# A nanobody against the helical face of a putative glutamine amidotransferase

The surface this nanobody covers is built from helices and neighbouring loops, with charged and polar side chains lying among hydrophobic ones. It belongs to a putative glutamine amidotransferase from Eubacteriaceae.

Target sequence: MKPLIGLTCSIGLEENYQYKETNYCEAVRGAGGIPILIPSFSEFAKDIPQLVRNLDGIIVSGGNDIYPMHYGEGPIQALGSVHRERDEVELEIVKECIKNKKPFFGICRGLQVLNVALGGDLYQDIYSQIKGKELEQHNHSKGTPPSNHSIEIKNDTFLYDIYKQKIGWVNSSHHQAIKKVAPSLEPIAWSKDGFVEAVVHKEIPSIFAVQWHPEKMYHKDHFSQQIFDYFIDLMR

Starting nanobody (VHH): QLQLVESGGGLVQAGGSLRLSCTASGSTLSMGWFRQGPGKEREFVAYINLRSGNTYYADSVKGRFTISRDNAKNTLYLQMNSLKSEDTAVYYCAARAKAGTVKSVWGKGTRVTVSS

The two are predicted to dock like this:
């Protein structure tokens, strides 16, 4: 039987509909899973323990910024849009995945949610908050060719086992980034300018996340395909 | 301990074909082929996920090489057609034995020489 993979949604304008880009679904199905969308709305975090127990794995997808009070900060002017109900649902998802050792794959926002849930924090906007350092383009305009940057991959990790080389190339579309890594997470890849690009849970290796968008590269990039294959392989 | 044994390398004329084999001593989740040409770094050739059956190829070999598996023999194959001198390399089999375990296992390699 194919594993059932929960996939968290974006919340649309006026918060009256929810959606997720088809490439997430295509990547999960291509790797041999069944994607199931997980909504976010008032009070739904209370049902997450039951939902997580009945799924084989969870993907927390890309999306809007995380509300900074979750990591003890007030919003700065450069903070983008947030969805408080999505934050609450996804933070509860991480808690339940840790508790039940449920396979978890965070993508872009999902890396940041994983970090915050476990006690880390974020730059709310790297470009206004970091001075005196030349930053790579992590967030670029639509309509330009895909802007990729390199990552350095830590030896003896699942990610190194997939790439089989120290340097990989990934897409990027984010302006928030991990600042303090949660104590229970191990960084396993970094951008050239020093941002954490991937993590794995130190005690639960089936819980991991990446800062880039492998779903957007899925159809043309065998490394991205292998990351989704690896995730599905965690589920018998 | 998982072990991989490659075979099937040899000398072949350009335009010819060879079939490489890799026999695994135990269960694997995925298997693939890599190659290292003279004076070059090791590069990806092809990969198969043994549970999903998904296959992936480097652009340089698409349409010419086919990866496949015989489950009964626990053996991975690489059918190499329309060989070019650029395909001259030592070909290595690699496998991943467990999800969540970070170690690949490599074979010792088998040499393919394509003469022009």
């Amino acid at each position: 039987m194919k594993p059932l993979i929960g996939l968290t949604c974006s919340i649309g304008l006026e918060e009256n509909y929810q959606y997720k880009e088809t490439n997430y679904c295509e990547a999960v199905r291509g790797a041999g899973g069944i994607p199931i969308l997980i909504p976010s709305f008032s009070e739904f975090a209370k049902d997450i323990p039951q939902l997580v127990r009945n799924l084989d794995g969870i993907i927390v997808s890309g999306g809007n910024d995380i509300y900074p009070m979750h990591y003890g900060e007030g919003p700065i002017q450069a903070l983008g849009s947030v969805h408080r109900e999505r934050d609450e649902v996804e933070l509860e998802i991480v808690k339940e995945c840790i508790k039940n050792k449920k396979p978890f794959f965070g993508i872009c926002r999902g890396l940041q949610v994983l970090n915050v849930a476990l006690g880390g924090d974020l730059y709310q906007d790297i470009y206004s908050q970091i001075k005196g350092k030349e930053l790579e383009q992590h967030n670029h305009s639509k309509g330009t060719p895909p802007s990729n940057h390199s990552i350095e991959i830590k030896n003896d990790t699942f990610l190194y086992d997939i790439y089989k080389q120290k340097i990989g190339w990934v897409n990027s579309s984010h302006h928030q980034a991990i600042k303090k890594v949660a104590p229970s997470l191990e960084p396993i890849a970094w951008s050239k300018d020093g941002f954490v690009e991937a993590v794995v849970h130190k005690e639960i290796p089936s819980i991991f996340a990446v800062q880039w968008h492998p779903e957007k590269m899925y159809h043309k990039d065998h490394f991205s395909q292998q990351i989704f294959d690896y995730f599905i392989d965690l589920m018998r | 301990q998982l072990q991989l044994v490659e075979s099937g390398g040899g000398l072949v004329q350009a335009g010819g074909s060879l079939r490489l084999s890799c026999t695994a001593s135990g269960s694997t989740l995925s298997m693939g082929w890599f190659r290292q040409g003279p004076g070059k770094e090791r590069e990806f050739v092809a990969y198969i996920n043994l549970r999903s059956g998904n296959t992936y190829y480097a652009d340089s070999v698409k349409g010419r090489f086919t990866i496949s598996r015989d489950n009964a023999k626990n053996t991975l194959y690489l059918q190499m057609n329309s060989l070019k001198s650029e395909d001259t390399a030592v070909y290595y089999c690699a496998a991943r034995a467990k999800a969540g375990t970070v170690k690949s296992v490599w074979g010792k390699g088998t040499r393919v020489t394509v003469s022009s």

Residues are numbered sequentially along each chain, without an antibody numbering scheme. Every structure and outcome here is a computed prediction, and none is a laboratory measurement.

## The contacts around target Asp161 and His222

Q: What happens when the starting design takes two larger side chains in its third binding loop, G100M and S104R?

A: Predicted affinity falls. Binder Gly100 only grazes target Tyr230 and Leu234, while Ser104 hydrogen-bonds to target Asp161 and Lys164. Arginine may be too long to keep those bonds, but the mutant has no reliable modelled placement, and either mutation could be responsible.

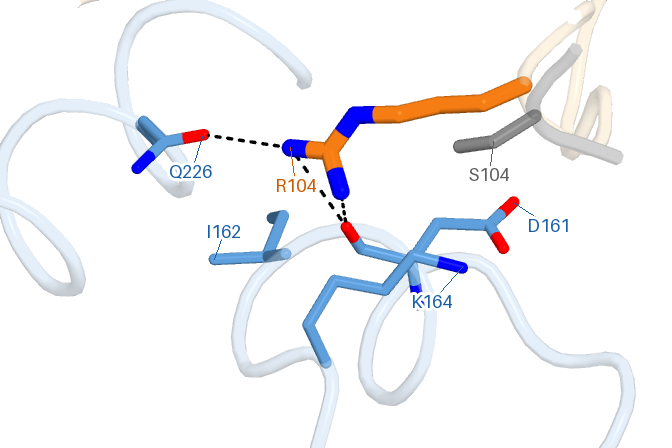
S104R is shown with the old side chain in gray, the new one in orange, and target Asp161, Ile162, Lys164 and Gln226 in blue. The close-ups each come from a single predicted structure, whose polar contacts are dashed; the discussion ignores those that don't recur across predictions.

Q: How does the starting design respond to Y56E with G100S?

A: This mutant is inferior by the score. Binder Tyr56 rests against target His222 and Gln225, and glutamate replaces its ring with a negative charge near target Asp229. Serine may also restrict the loop at binder position 100. The new contacts are too uncertain to separate these ideas.

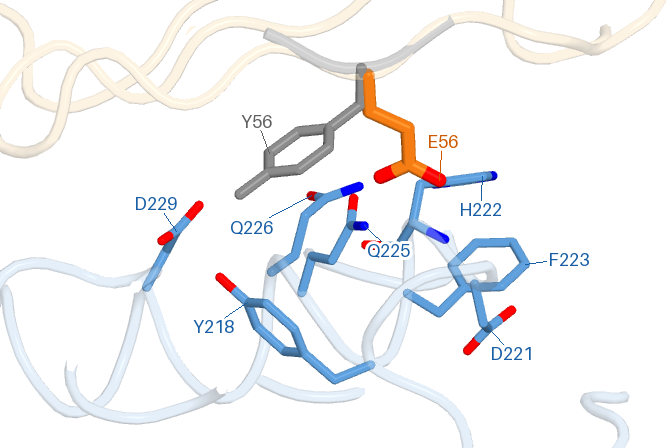
Y56E is laid onto the earlier pose beside target His222, Gln225 and Asp229.

Q: What if two binder arginines are replaced, through R51N and R96W?

A: A weaker binder is expected. Removing Arg51 should ease repulsion from target Arg236, but removing Arg96 sacrifices a salt bridge to target Asp161. The lost bridge is a plausible cause, although the mutant cannot be placed with confidence.

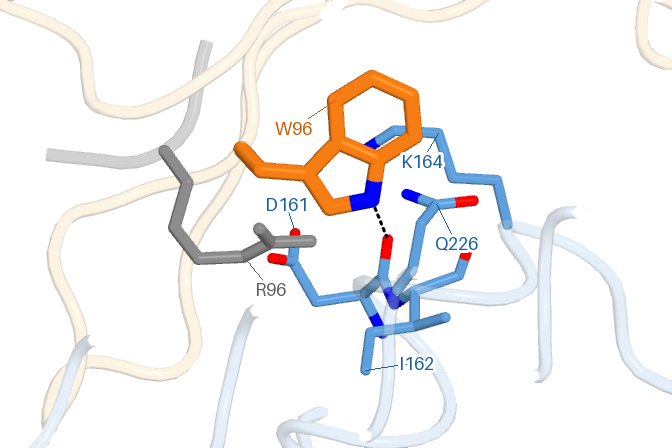
R96W appears with target Asp161, Ile162, Lys164 and Gln226.

Q: Suppose K103D and S104K shift a lysine along the loop and leave an acid in its place?

A: Predicted affinity drops below that of the start. Binder Lys103 only brushes target Asp161, but an aspartate there could repel it. The serine that bonds to target Asp161 and Lys164 is also gone again. With no dependable pose, both explanations remain inferences.

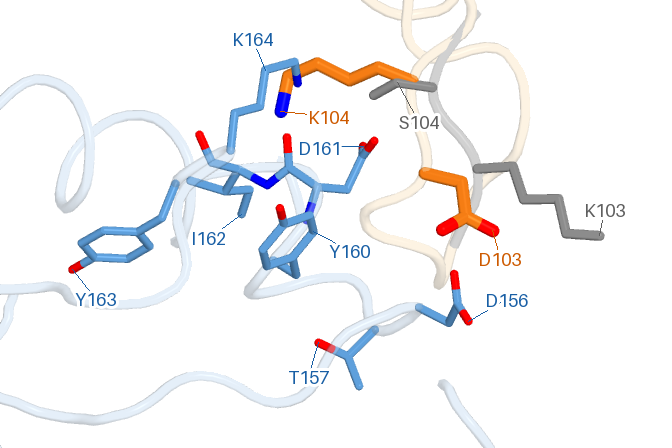
K103D and S104K are overlaid on the earlier pose near target Asp161 and Lys164.

## The helix carrying target Gln226 and Asp229

Q: What comes of exchanging two binder tyrosines, with Y47D and Y56I?

A: The mutant is expected to bind more weakly, and its position on the target is unclear. Binder Tyr47 lies against target Gln226 and hydrogen-bonds to Asp229, so aspartate would bring like charges together. Isoleucine probably also fits target His222 and Gln225 less well than the flat ring of binder Tyr56.

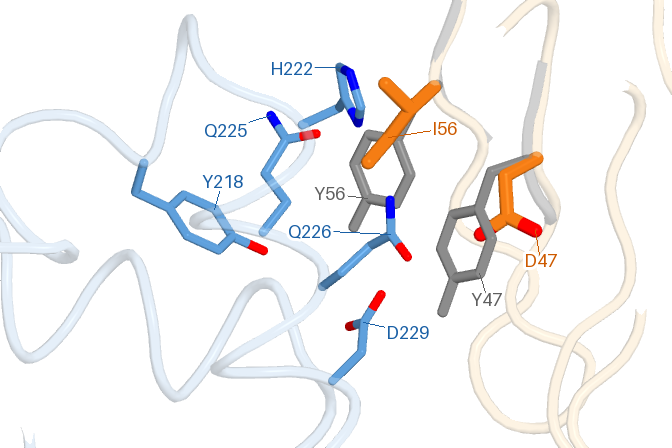
Y47D and Y56I are set on the earlier pose with target His222, Gln225, Gln226 and Asp229.

Q: How does a more hydrophobic pair, Y47F and N49L, fare?

A: It is inferior to the start by the score. Phenylalanine lacks the hydroxyl that binder Tyr47 offers target Asp229, and leucine removes the amide of binder Asn49, which sits against the same acid. The carboxylate may be left short of polar partners, though no trustworthy pose confirms this.

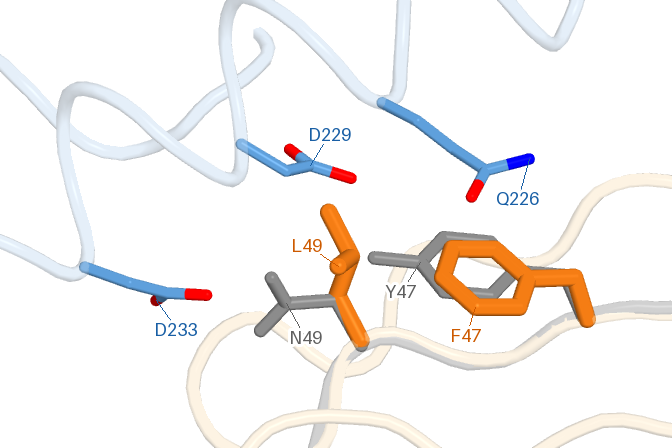
Y47F and N49L are superimposed on the earlier pose near target Gln226, Asp229 and Asp233.

Q: What do N49Y and A99P do together?

A: Predicted affinity rises, and this mutant becomes the running best, carrying both mutations forward. Binder Asn49 simply leans on target Asp229, whereas Tyr49 lies against both Asp229 and Gln226 and hydrogen-bonds to the latter. Binder Ala99 touches target Asp233 and Leu234, while Pro99 meets Leu234 and Arg236 and may stiffen its loop.

The neighbours adjust too. Binder Ser52 and Asn54 gain hydrogen bonds to target Asp229, and binder Arg51 gains one to the backbone of target Met235. Binder Phe44 leaves target His222, and binder Tyr47 loses its contacts with the helix. Neither mutation can be credited alone.

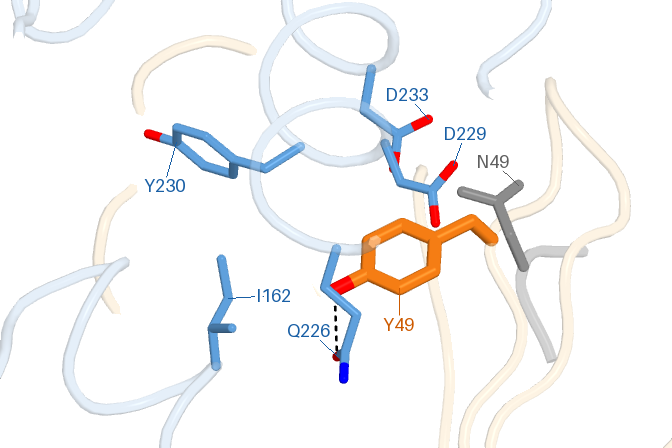
N49Y is shown among target Gln226, Asp229, Tyr230 and Asp233.

Q: On this new background, what follows from Y49R and R51M?

A: Predicted affinity falls sharply, with no convincing pose. The binder gives up the Tyr49 ring at target Gln226 and Asp229, along with Arg51, which lies on target Ile232 and bonds to the Met235 backbone. A positive charge near the target's acids apparently does not compensate.

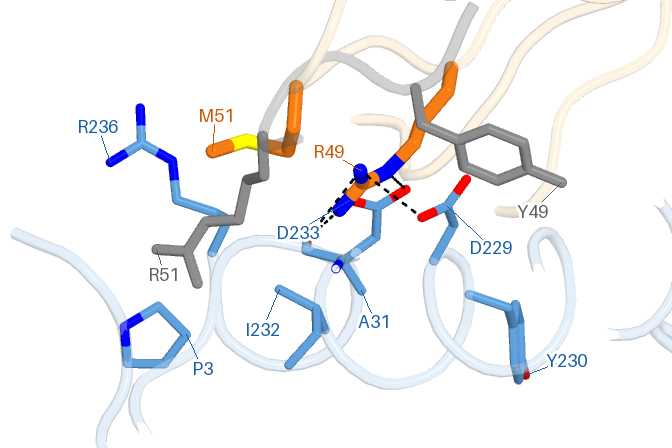
Y49R and R51M appear with target Asp229, Ile232, Asp233 and Arg236.

Q: What is the effect of S27D with Y56F?

A: The result is inferior to the running best by the score. Binder position 27 makes no lasting target contact as either residue. Binder Phe56 still lies against target His222, Gln225 and Gln226, but lacks the packing and hydrogen bond that Tyr56 makes with target Asp229. Binder Pro99 also loses target Leu234. The missing hydroxyl is the likeliest cause, though an effect of the added charge cannot be excluded.

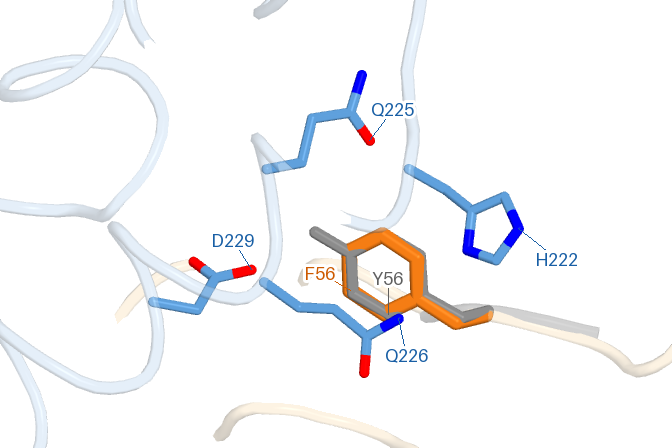
Y56F is drawn beside target His222, Gln225, Gln226 and Asp229.

## Target Asp229, Asp233 and the surrounding rim

Q: How does the running best take two new rings, L29Y and V102H?

A: It is expected to become a much weaker binder. Binder Leu29 rests on target Asp233, while Val102 skims a patch that includes target Asp156, Phe158 and Pro205. Crowding is possible, but without a reliable new pose the contacts do not explain so large a fall.

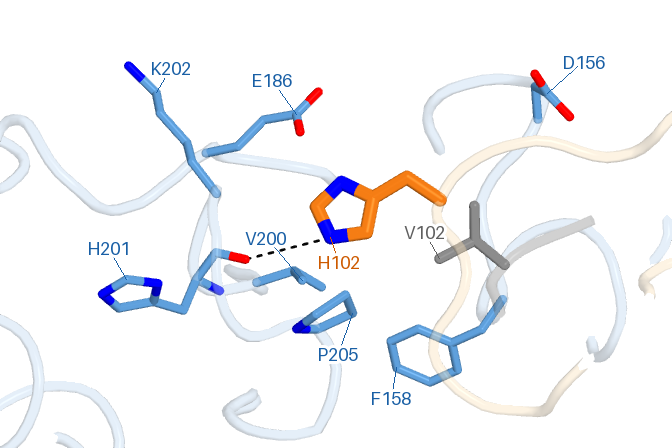
V102H is shown with target Asp156, Phe158 and Pro205.

Q: What if Y49R is paired with Y56H?

A: This mutant is far inferior by the score, and its contacts are unresolved. Both binder tyrosines lie against target Gln226 and Asp229, with Tyr49 bonding to the first and Tyr56 to the second. Arginine and histidine can form hydrogen bonds too, but probably lack the shape and reach to reproduce this arrangement.

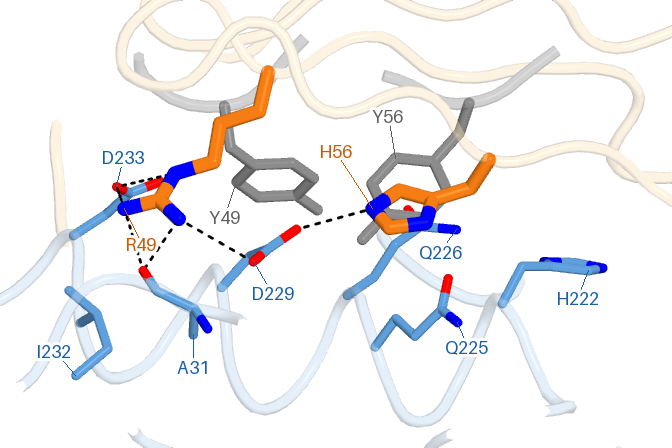
Y49R and Y56H appear near target His222, Gln226, Asp229 and Asp233.

Q: What happens when L29R and S52R put arginines opposite the target's aspartates?

A: Predicted affinity falls steeply. Binder Leu29 contacts target Asp233, and the small Ser52 fits against target Ala31 while bonding to Asp229. No clear pose emerges for the mutant. The charges are complementary, so lack of room, especially at position 52, is a reasonable guess.

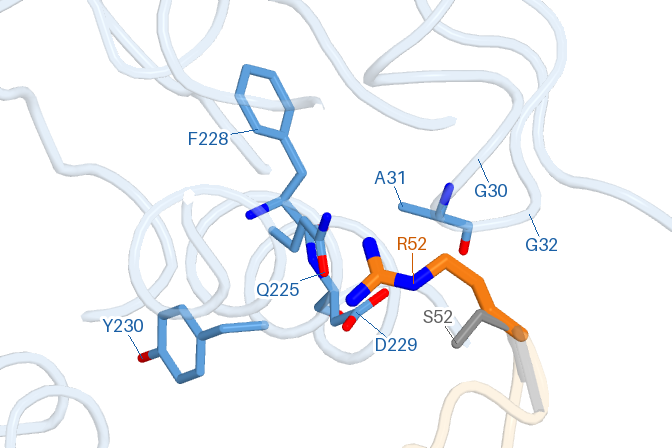
S52R is laid onto the earlier pose beside target Gly30, Ala31 and Asp229.

Q: And what of two lysines, N54K and Y56K?

A: A far weaker binder is predicted, with no settled placement. Binder Asn54 bonds to target Asp229 and the Gly30 backbone, while binder Tyr56 supplies broad packing and another bond to that aspartate. Flexible lysines presumably replace these directional contacts poorly.

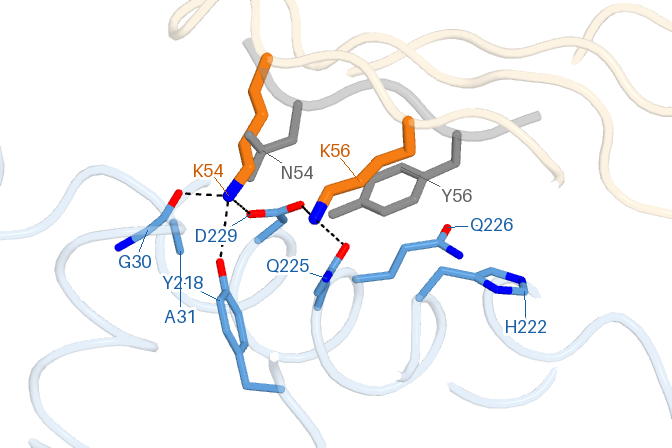
N54K and Y56K are drawn with target Gly30, His222, Gln226 and Asp229.

Q: Where do L29N and N54H lead?

A: Predicted affinity rises greatly, making this mutant the running best. Binder Asn29 lies against target Asp233 as leucine does, and adds a hydrogen bond to its backbone. Binder His54 keeps the packing and bond that Asn54 makes with target Asp229, but gives up the bond to Gly30.

Elsewhere, binder Tyr49 reaches target Tyr230, binder Arg51 meets target Pro3, and the backbone of binder Leu50 bonds to target Asp233. Binder Tyr56 loses packing with target Gln225 and Asp229, as does binder Pro99 with target Leu234. Better seating around target Asp233 may explain the gain, which belongs to the two mutations jointly.

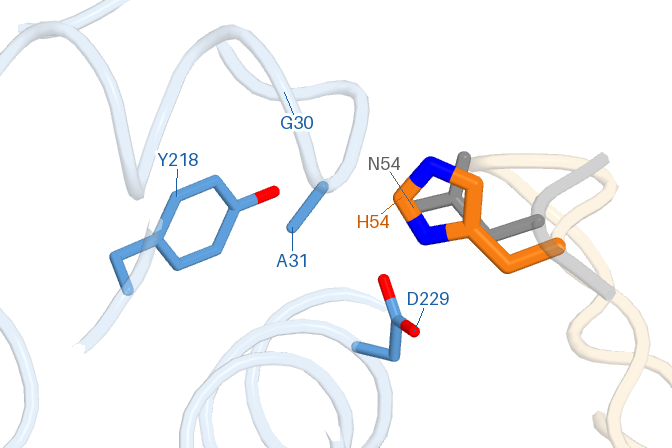
N54H is shown with target Gly30, Ala31, Tyr218 and Asp229.

## The interface as a whole

The best design overall carries L29N, N49Y, N54H and A99P. It is far superior to the start by the score, and its interface is modelled with confidence.

Its sequence: QLQLVESGGGLVQAGGSLRLSCTASGSTNSMGWFRQGPGKEREFVAYIYLRSGHTYYADSVKGRFTISRDNAKNTLYLQMNSLKSEDTAVYYCAARAKPGTVKSVWGKGTRVTVSS

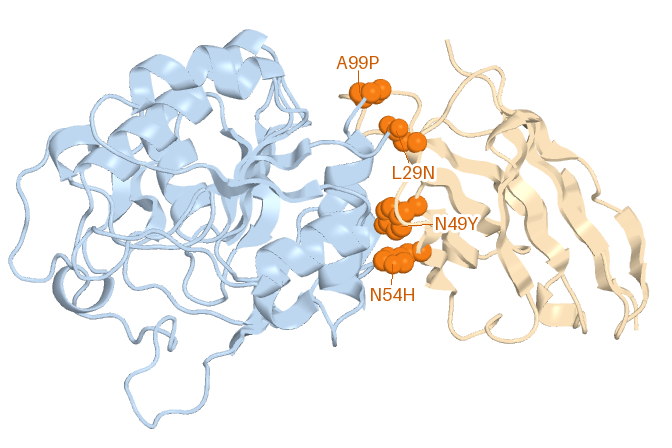
The whole complex shows the target in pale blue and the binder in pale orange, with the side chains changed from the start as orange spheres.

The predictions favor mostly neutral hydrogen-bonding groups around the target's acidic helix. Binder Ser52, His54 and Tyr56 bond to target Asp229, while binder Asn29 and the backbones of Leu50 and Arg51 engage target Asp233. Tyrosines at binder positions 49 and 56 supply both a ring for packing and a hydroxyl. At the edges, binder Arg96 pairs with target Asp161, and binder Arg51 and Pro99 hold the target's C-terminal end.

Because the mutations come in pairs, the cautions are inferences. The predictions disfavor replacing those two tyrosines, adding acids near the target's aspartates, and putting bulky residues at binder positions 52, 102 or 104. They also disfavor adding lysine or arginine merely because the surface is acidic: fit and well-placed hydrogen bonds appear to matter more than opposite charge.